Student: One phenylalanine stands out as the only aromatic residue in this helical site, surrounded by alanines and charged side chains. What protein are we looking at?

Tutor: A YdhG-like domain-containing protein from Corynebacterium flavescens, with a nanobody as the binder. Every structure and outcome here comes from computation, not from an assay.

Student: The target sequence is MSTVDSYLEKFPEAHAARLSELRALIREELPKAQEEIKWSSPAYSTETILVTFAGFKKHFNVYFTPSTMQACAELLAEYKTGKSALSLDYDKPLPRALLTKLLAFRRAEYERDDIGWM

The starting nanobody is QVQLQESGGGLVQPGGSLRLSCAASGFPVYLASLGWFRQAPGKEREFVAASNSLLDKTNYADSVKGRFTISTDNAKNTVYLQMNSLNSGDTAVYYCAARVKFLRISEDPSAYEYWGQGTQVTVSS

Modelled complex:
Amino acid sequence: MSTVDSYLEKFPEAHAARLSELRALIREELPKAQEEIKWSSPAYSTETILVTFAGFKKHFNVYFTPSTMQACAELLAEYKTGKSALSLDYDKPLPRALLTKLLAFRRAEYERDDIGWM
Amino acid sequence: QVQLQESGGGLVQPGGSLRLSCAASGFPVYLASLGWFRQAPGKEREFVAASNSLLDKTNYADSVKGRFTISTDNAKNTVYLQMNSLNSGDTAVYYCAARVKFLRISEDPSAYEYWGQGTQVTVSS
């Protein structure tokens, strides 16, 4: 059985530590979400996926819905983003305030408007 | 569902003060752009004030700057409009509005998805 613990073991110690900070923040902000591996990546779901993340060799991504990314575009102006991805450097401090706001918005858009994953 | 209910309107003398409240349900006010608009008889609905707590942004129509203050109480999920130094030009129905799909505040009424029923403010001449 694949777990987020086993997923993190595949990364260098410093990268796994940063991803563990992200994991802890997501679990703090989404206490009702189930943690699991979906499509080889950590995923956090209630009735729908709320957020996922994936580590890469030199950076990691946190994935939200396109609607969350668009709605929060002003908050994301200084960051590297795609349609559904926030790209972050392992070597920089985790932007906890930004991530907290994005997670709150994503949770609220599902609860308010039933916006599912993708 | 987002619902907005204004209260606090009434009759006031010129130079007086009034505080409007807008109780919100269905969404935390701190995750929305909140606006106040007003409509006088025979006129189009016009922008009064808007704020968004996440962006730490507030904006006011020129006609109310320095006299009106928009604020929020997140614990009560309520947005307020404190109106001071009222004059006859402030007589209107005041509407609370919420924009939940985008955080950027707007002076355009069409940007707001949810509206209250309005509360009458009358400044006696």

Numbering runs sequentially along each chain, without an antibody scheme. How does binding shift, if at all, with glutamate in place of the binder's Pro28?

Tutor: Sharply upward, in the prediction. The starting nanobody cannot be placed reliably, whereas this variant docks with Glu28, in CDR1, forming a salt bridge to the target's Arg107. That charge pair plausibly anchors the loop. This becomes the reference, the best design so far, on which further mutations are made.

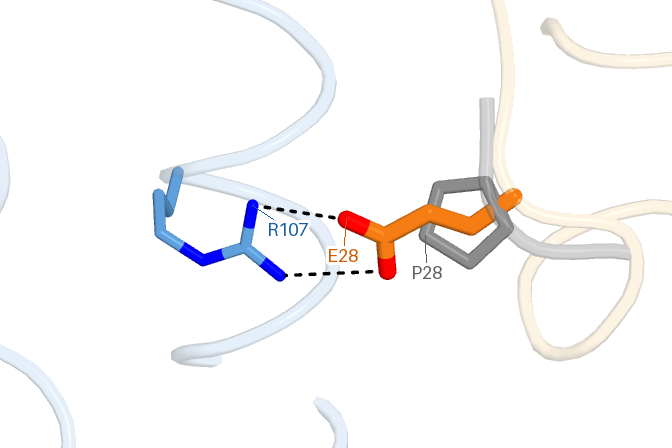
Glutamate in place of Pro28 beside Arg107, with the old side chain gray, the new orange and the target blue. In every panel, a dashed line is a polar contact in that particular model; a bond that most other predictions lack is treated as absent in the text.

Student: Is binding lower or higher with glutamate in place of the binder's Lys101?

Tutor: Predicted to be much lower. This CDR3 lysine only grazes the target's Ala71, Phe105 and Asp113, yet reversing its charge leaves no dependable pose. Repulsion from Asp113 may be responsible.

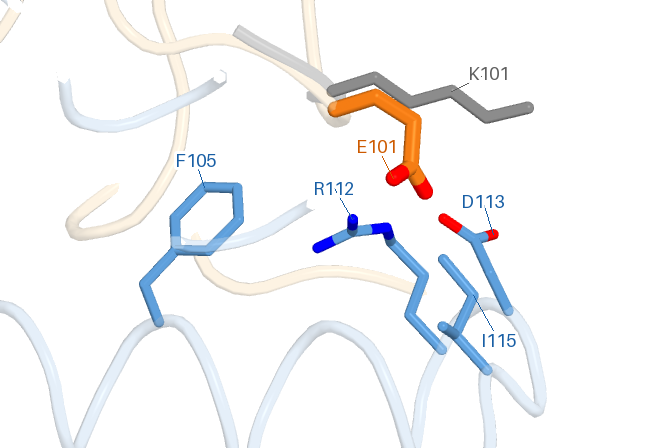
Glutamate in place of binder Lys101, overlaid on the reference near Phe105, Arg112, Asp113 and Ile115.

Student: Is a variant with leucine in place of Val100 and phenylalanine in place of Leu103 a stronger binder?

Tutor: No, far weaker as modelled. In the reference's CDR3, Val100 rests against the target's Arg112, with a backbone hydrogen bond to it. Leu103 bonds backbone to backbone with the target's Ala71 and nestles against Cys72, Leu75 and Phe105. The variant has no reliable pose. Crowding is plausible, but this pair cannot tell us which mutation is responsible.

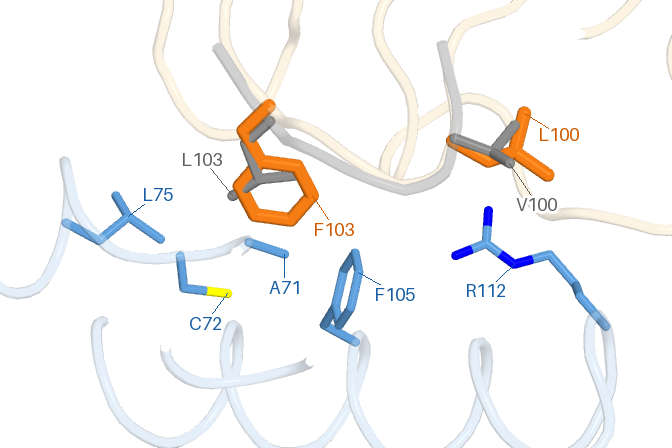
Leucine in place of Val100 and phenylalanine in place of Leu103, near Ala71, Cys72, Leu75, Phe105 and Arg112.

Student: Could serine in place of Leu55 boost binding?

Tutor: No, predicted binding stays about level. This CDR2 leucine lies against the target's Glu74 and Leu75, which serine hardly reaches, and the binder's Leu103 also loses its packing with Cys72 and Leu75. Those contacts seem dispensable, though the reference keeps Leu55.

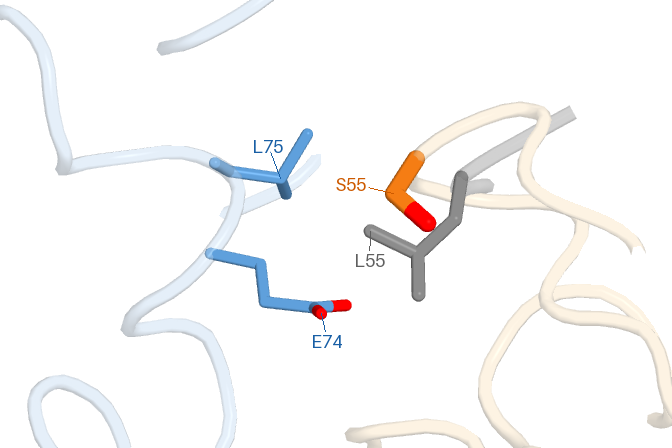
Serine in place of Leu55, beside Glu74 and Leu75.

Student: What does methionine in place of Leu54 do?

Tutor: It strengthens predicted binding and joins the reference. Both residues, in CDR2, lie along the target's Lys101 and make a backbone hydrogen bond to it, while the binder's Val100 loses its bond to Arg112. The contacts don't explain the gain, although flexible methionine may fit better along the lysine's hydrocarbon stem.

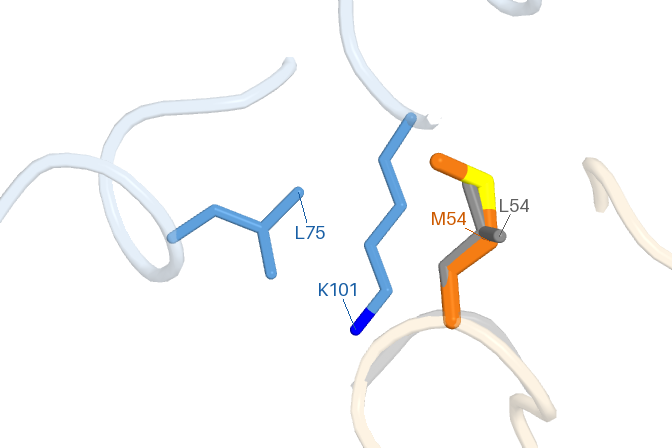
Methionine in place of Leu54, beside the target's Leu75 and Lys101.

Student: Is isoleucine in place of Ser33 enhancing, neutral or detrimental?

Tutor: Enhancing, by the prediction, so it is carried forward. Neither residue keeps steady contact with the target. Elsewhere, the binder's Leu31 gains packing against the target's Phe105, and Leu103 loses it against Cys72. The effect is presumably indirect, perhaps through the shape of CDR1.

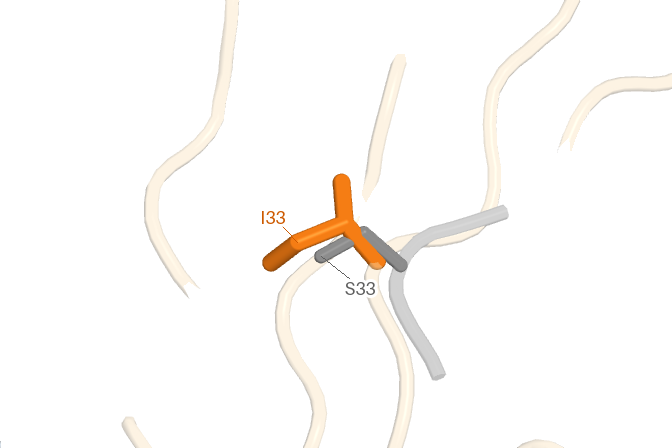
Isoleucine in place of Ser33, with no target residue close enough to draw.

Student: How does binding shift with threonine in place of Val100 and asparagine in place of Phe102?

Tutor: Upward in the model, and both enter the reference. Threonine, shaped much like valine, keeps the packing against the target's Arg112, and the backbone hydrogen bond returns. Phe102 lay against the target's Gln70 and Ala71, whereas asparagine merely brushes Ala71. The restored bond may help, but neither mutation can take the credit alone.

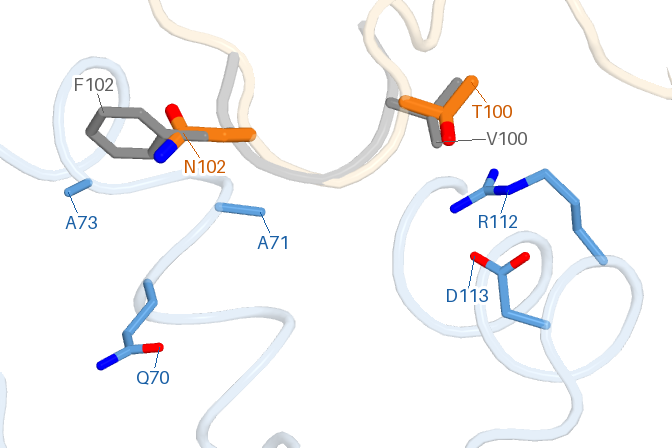
Threonine in place of Val100 and asparagine in place of Phe102, near Gln70, Ala71, Ala73, Arg112 and Asp113.

Student: Is binding lower or higher with asparagine in place of the binder's Lys101?

Tutor: Lower, as computed. Asparagine trades lysine's faint contacts with the target's Ala71 and Asp113 for a hydrogen bond to Arg112. Together with the glutamate result, this suggests that positive charge near Asp113 is worth more than the new bond.

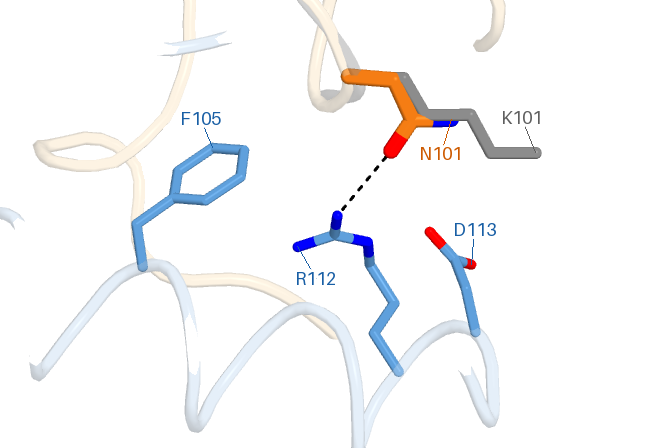
Asparagine in place of binder Lys101, near Phe105, Arg112 and Asp113.

Student: Does lysine in place of Phe27 make a stronger binder?

Tutor: No, a much weaker one is predicted. Phe27 just skims the target's Arg112, lysine makes no lasting contact, and the binder's Glu28 gains packing against Ala108. So small a change in contacts hardly accounts for the drop. The ring may support CDR1, or lysine may be unwelcome near the target's arginines.

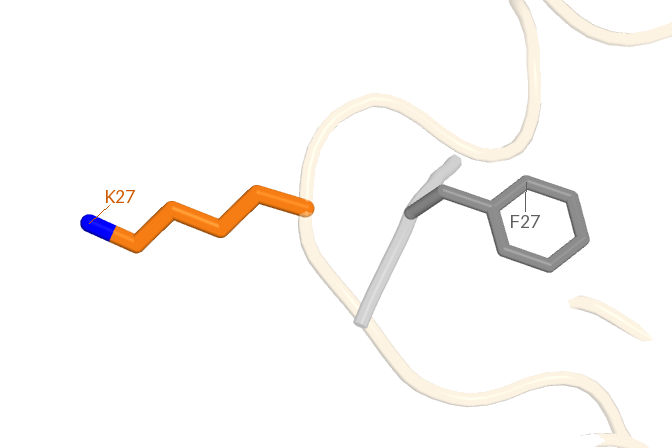
Lysine in place of Phe27, with the reference overlaid on the variant's pose and no target residue close enough to draw.

Student: Could phenylalanine in place of Leu103, by itself, boost binding?

Tutor: No, it is expected to reduce binding greatly. Leucine holds the backbone bond with the target's Ala71 and sits against Phe105, but with phenylalanine no convincing complex emerges. The ring is probably too bulky, which could also explain the earlier double mutation.

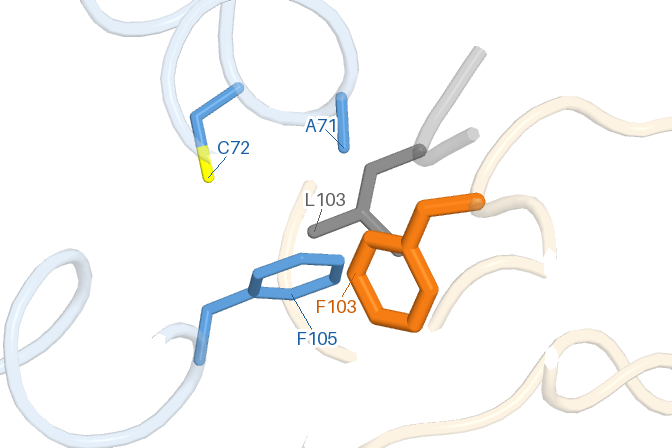
Phenylalanine in place of Leu103, near Ala71, Cys72 and Phe105.

Student: What do glutamates in place of both Ser53 and Asp56 do?

Tutor: They weaken predicted binding. Neither CDR2 position touches the target steadily, before or after, so the contacts offer no explanation, and the two effects cannot be separated.

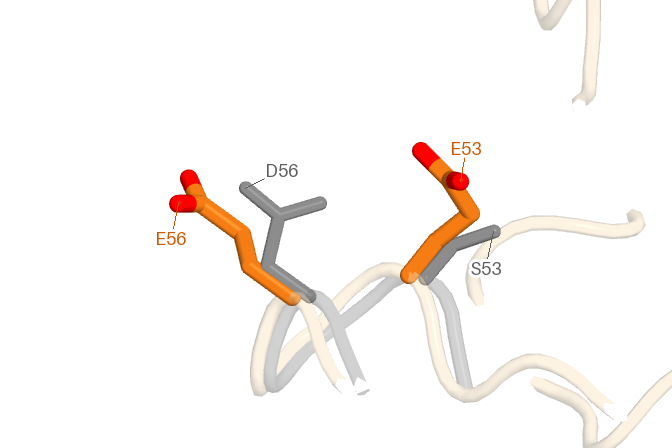
Glutamates in place of Ser53 and Asp56, with no target residue close enough to draw.

Student: How would you classify tryptophan in place of Met54?

Tutor: Strongly detrimental in the model. Tryptophan keeps the backbone bond and packing with the target's Lys101, and even adds packing against Leu75. Since both leucine and methionine fare better, I infer that a large, rigid ring fits poorly here.

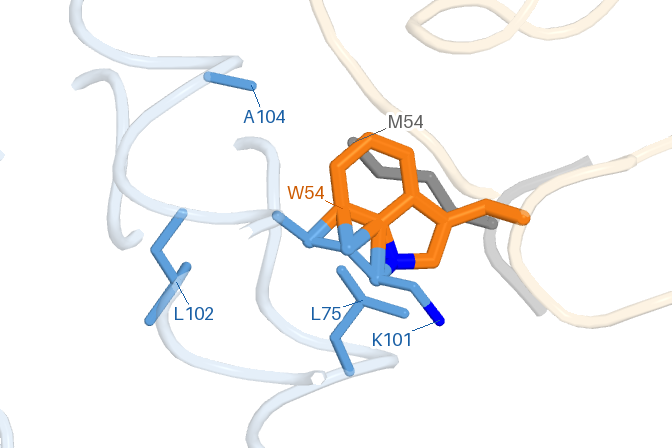
Tryptophan in place of Met54, near the target's Leu75, Lys101, Leu102 and Ala104.

Student: How does binding shift with tyrosine in place of the binder's Lys101?

Tutor: Steeply downward, as predicted. Tyrosine presses against the target's Asp113, which lysine only grazes, and hydrogen-bonds to it, but the binder's Thr100 loses its packing with Arg112. All three replacements here remove the positive charge, a likely common cause, and tyrosine may also displace its neighbor.

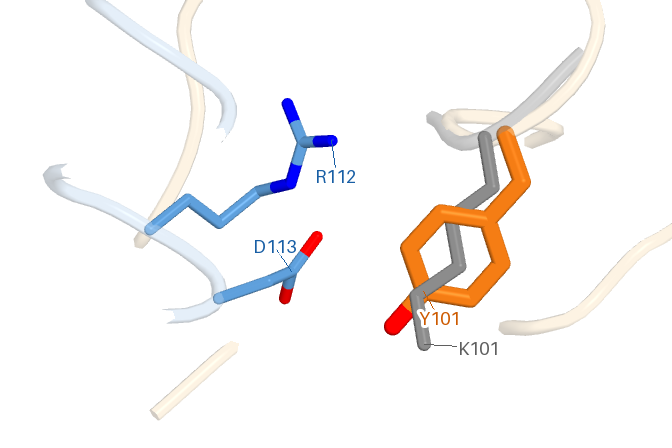
Tyrosine in place of binder Lys101, beside Arg112 and Asp113.

Student: Is binding lower or higher with isoleucine in place of Leu103?

Tutor: Neither; the prediction is essentially the same. Isoleucine preserves the backbone bond with the target's Ala71 and the contact with Phe105. The spot apparently accepts either aliphatic shape of this size. Leucine stays in the reference.

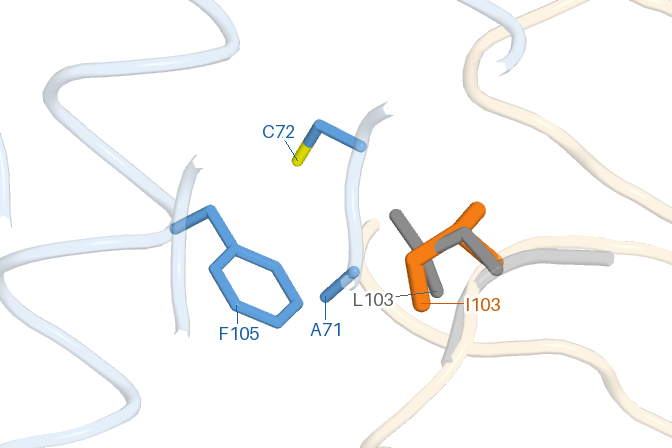
Isoleucine in place of Leu103, near Ala71, Cys72 and Phe105.

Student: Is a variant with proline in place of Asn102 and tyrosine in place of Arg104 stronger?

Tutor: No, it is computed to be far weaker. Asn102 lightly touches the target's Ala71, and Arg104 its Glu74, while the variant cannot be placed with confidence. Proline could distort the backbone beside Leu103, or losing arginine's charge could matter. The pair leaves that open.

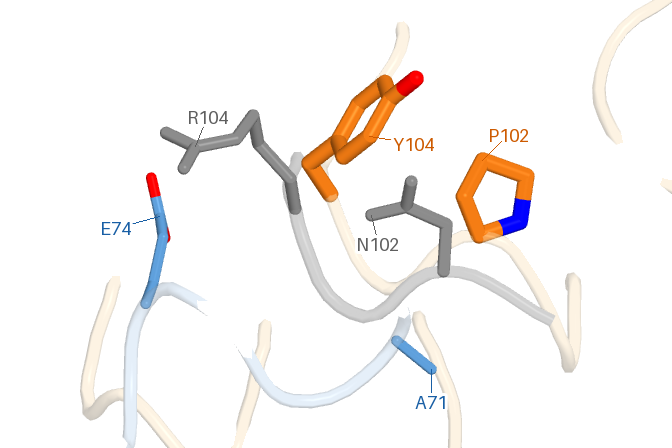
Proline in place of Asn102 and tyrosine in place of Arg104, near Ala71 and Glu74.

Student: Could proline in place of Tyr30 boost binding?

Tutor: No, modelled binding holds roughly steady, and the reference is unchanged. This CDR1 tyrosine only brushes the target's Ala104 and Arg107, so proline's lack of steady contact seems to cost little.

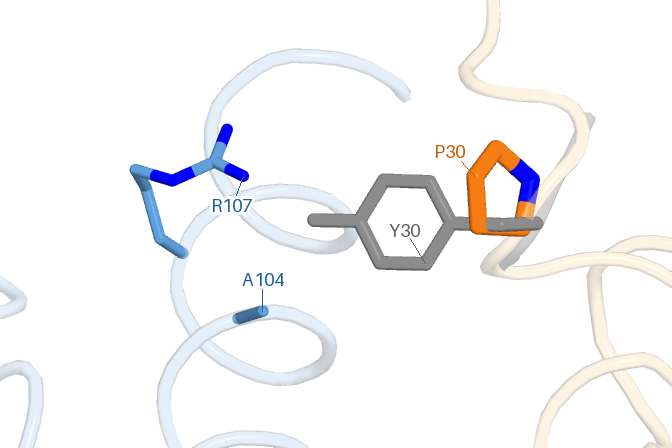
Proline in place of Tyr30, near Ala104 and Arg107.

Student: What does glutamate in place of Gly26 do?

Tutor: It weakens predicted binding. Both residues make only glancing contact with the target's Arg112, and no salt bridge forms. The contacts leave the loss unexplained, though CDR1 may need glycine's backbone freedom.

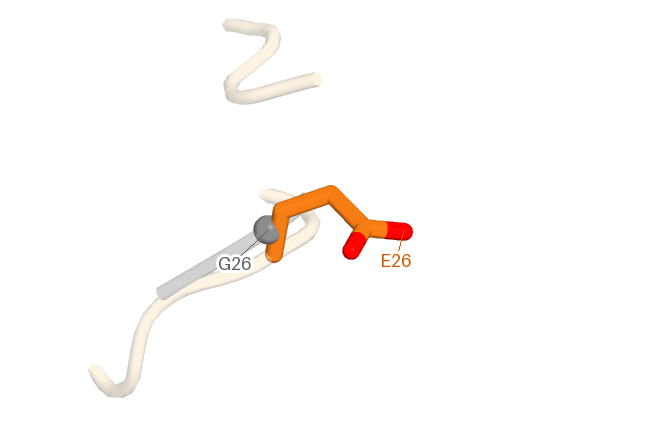
Glutamate in place of Gly26, with no target residue close enough to draw.

Student: Which design comes out best overall?

Tutor: The one carrying Glu28, Ile33, Met54, Thr100 and Asn102. Its interface is confidently modelled, and its predicted binding far exceeds the start's.

Its sequence is QVQLQESGGGLVQPGGSLRLSCAASGFEVYLAILGWFRQAPGKEREFVAASNSMLDKTNYADSVKGRFTISTDNAKNTVYLQMNSLNSGDTAVYYCAARTKNLRISEDPSAYEYWGQGTQVTVSS

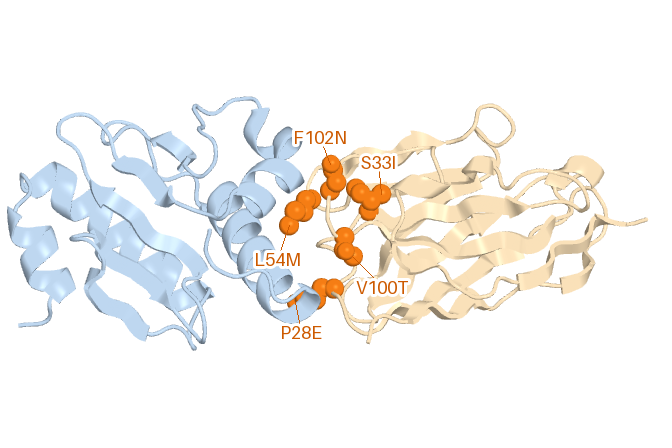
The whole final complex, with the target pale blue, the binder pale orange and side chains that differ from the start as orange spheres.

Student: So what does this target want from a binder?

Tutor: The predictions favor an acid at binder position 28, facing the target's Arg107, and methionine at 54, along the target's Lys101. In CDR3 they favor leucine or isoleucine at 103, against Phe105 and backbone-bonded to Ala71, and lysine at 101, near Asp113. Thr100, introduced together with Asn102, holds the target's Arg112, and Ile33 appears to help indirectly.

The binder's Leu31 against Ala104, Lys57 in a salt bridge with Glu74, and Leu55 against Glu74 and Leu75 complete the interface, although 55, like 30, tolerates the replacement tried.

The predictions argue against tryptophan at 54, phenylalanine at 103, losing the positive charge at 101, lysine at 27 and glutamate at 26. They also disfavor paired glutamates at 53 and 56, and proline at 102 combined with tyrosine at 104.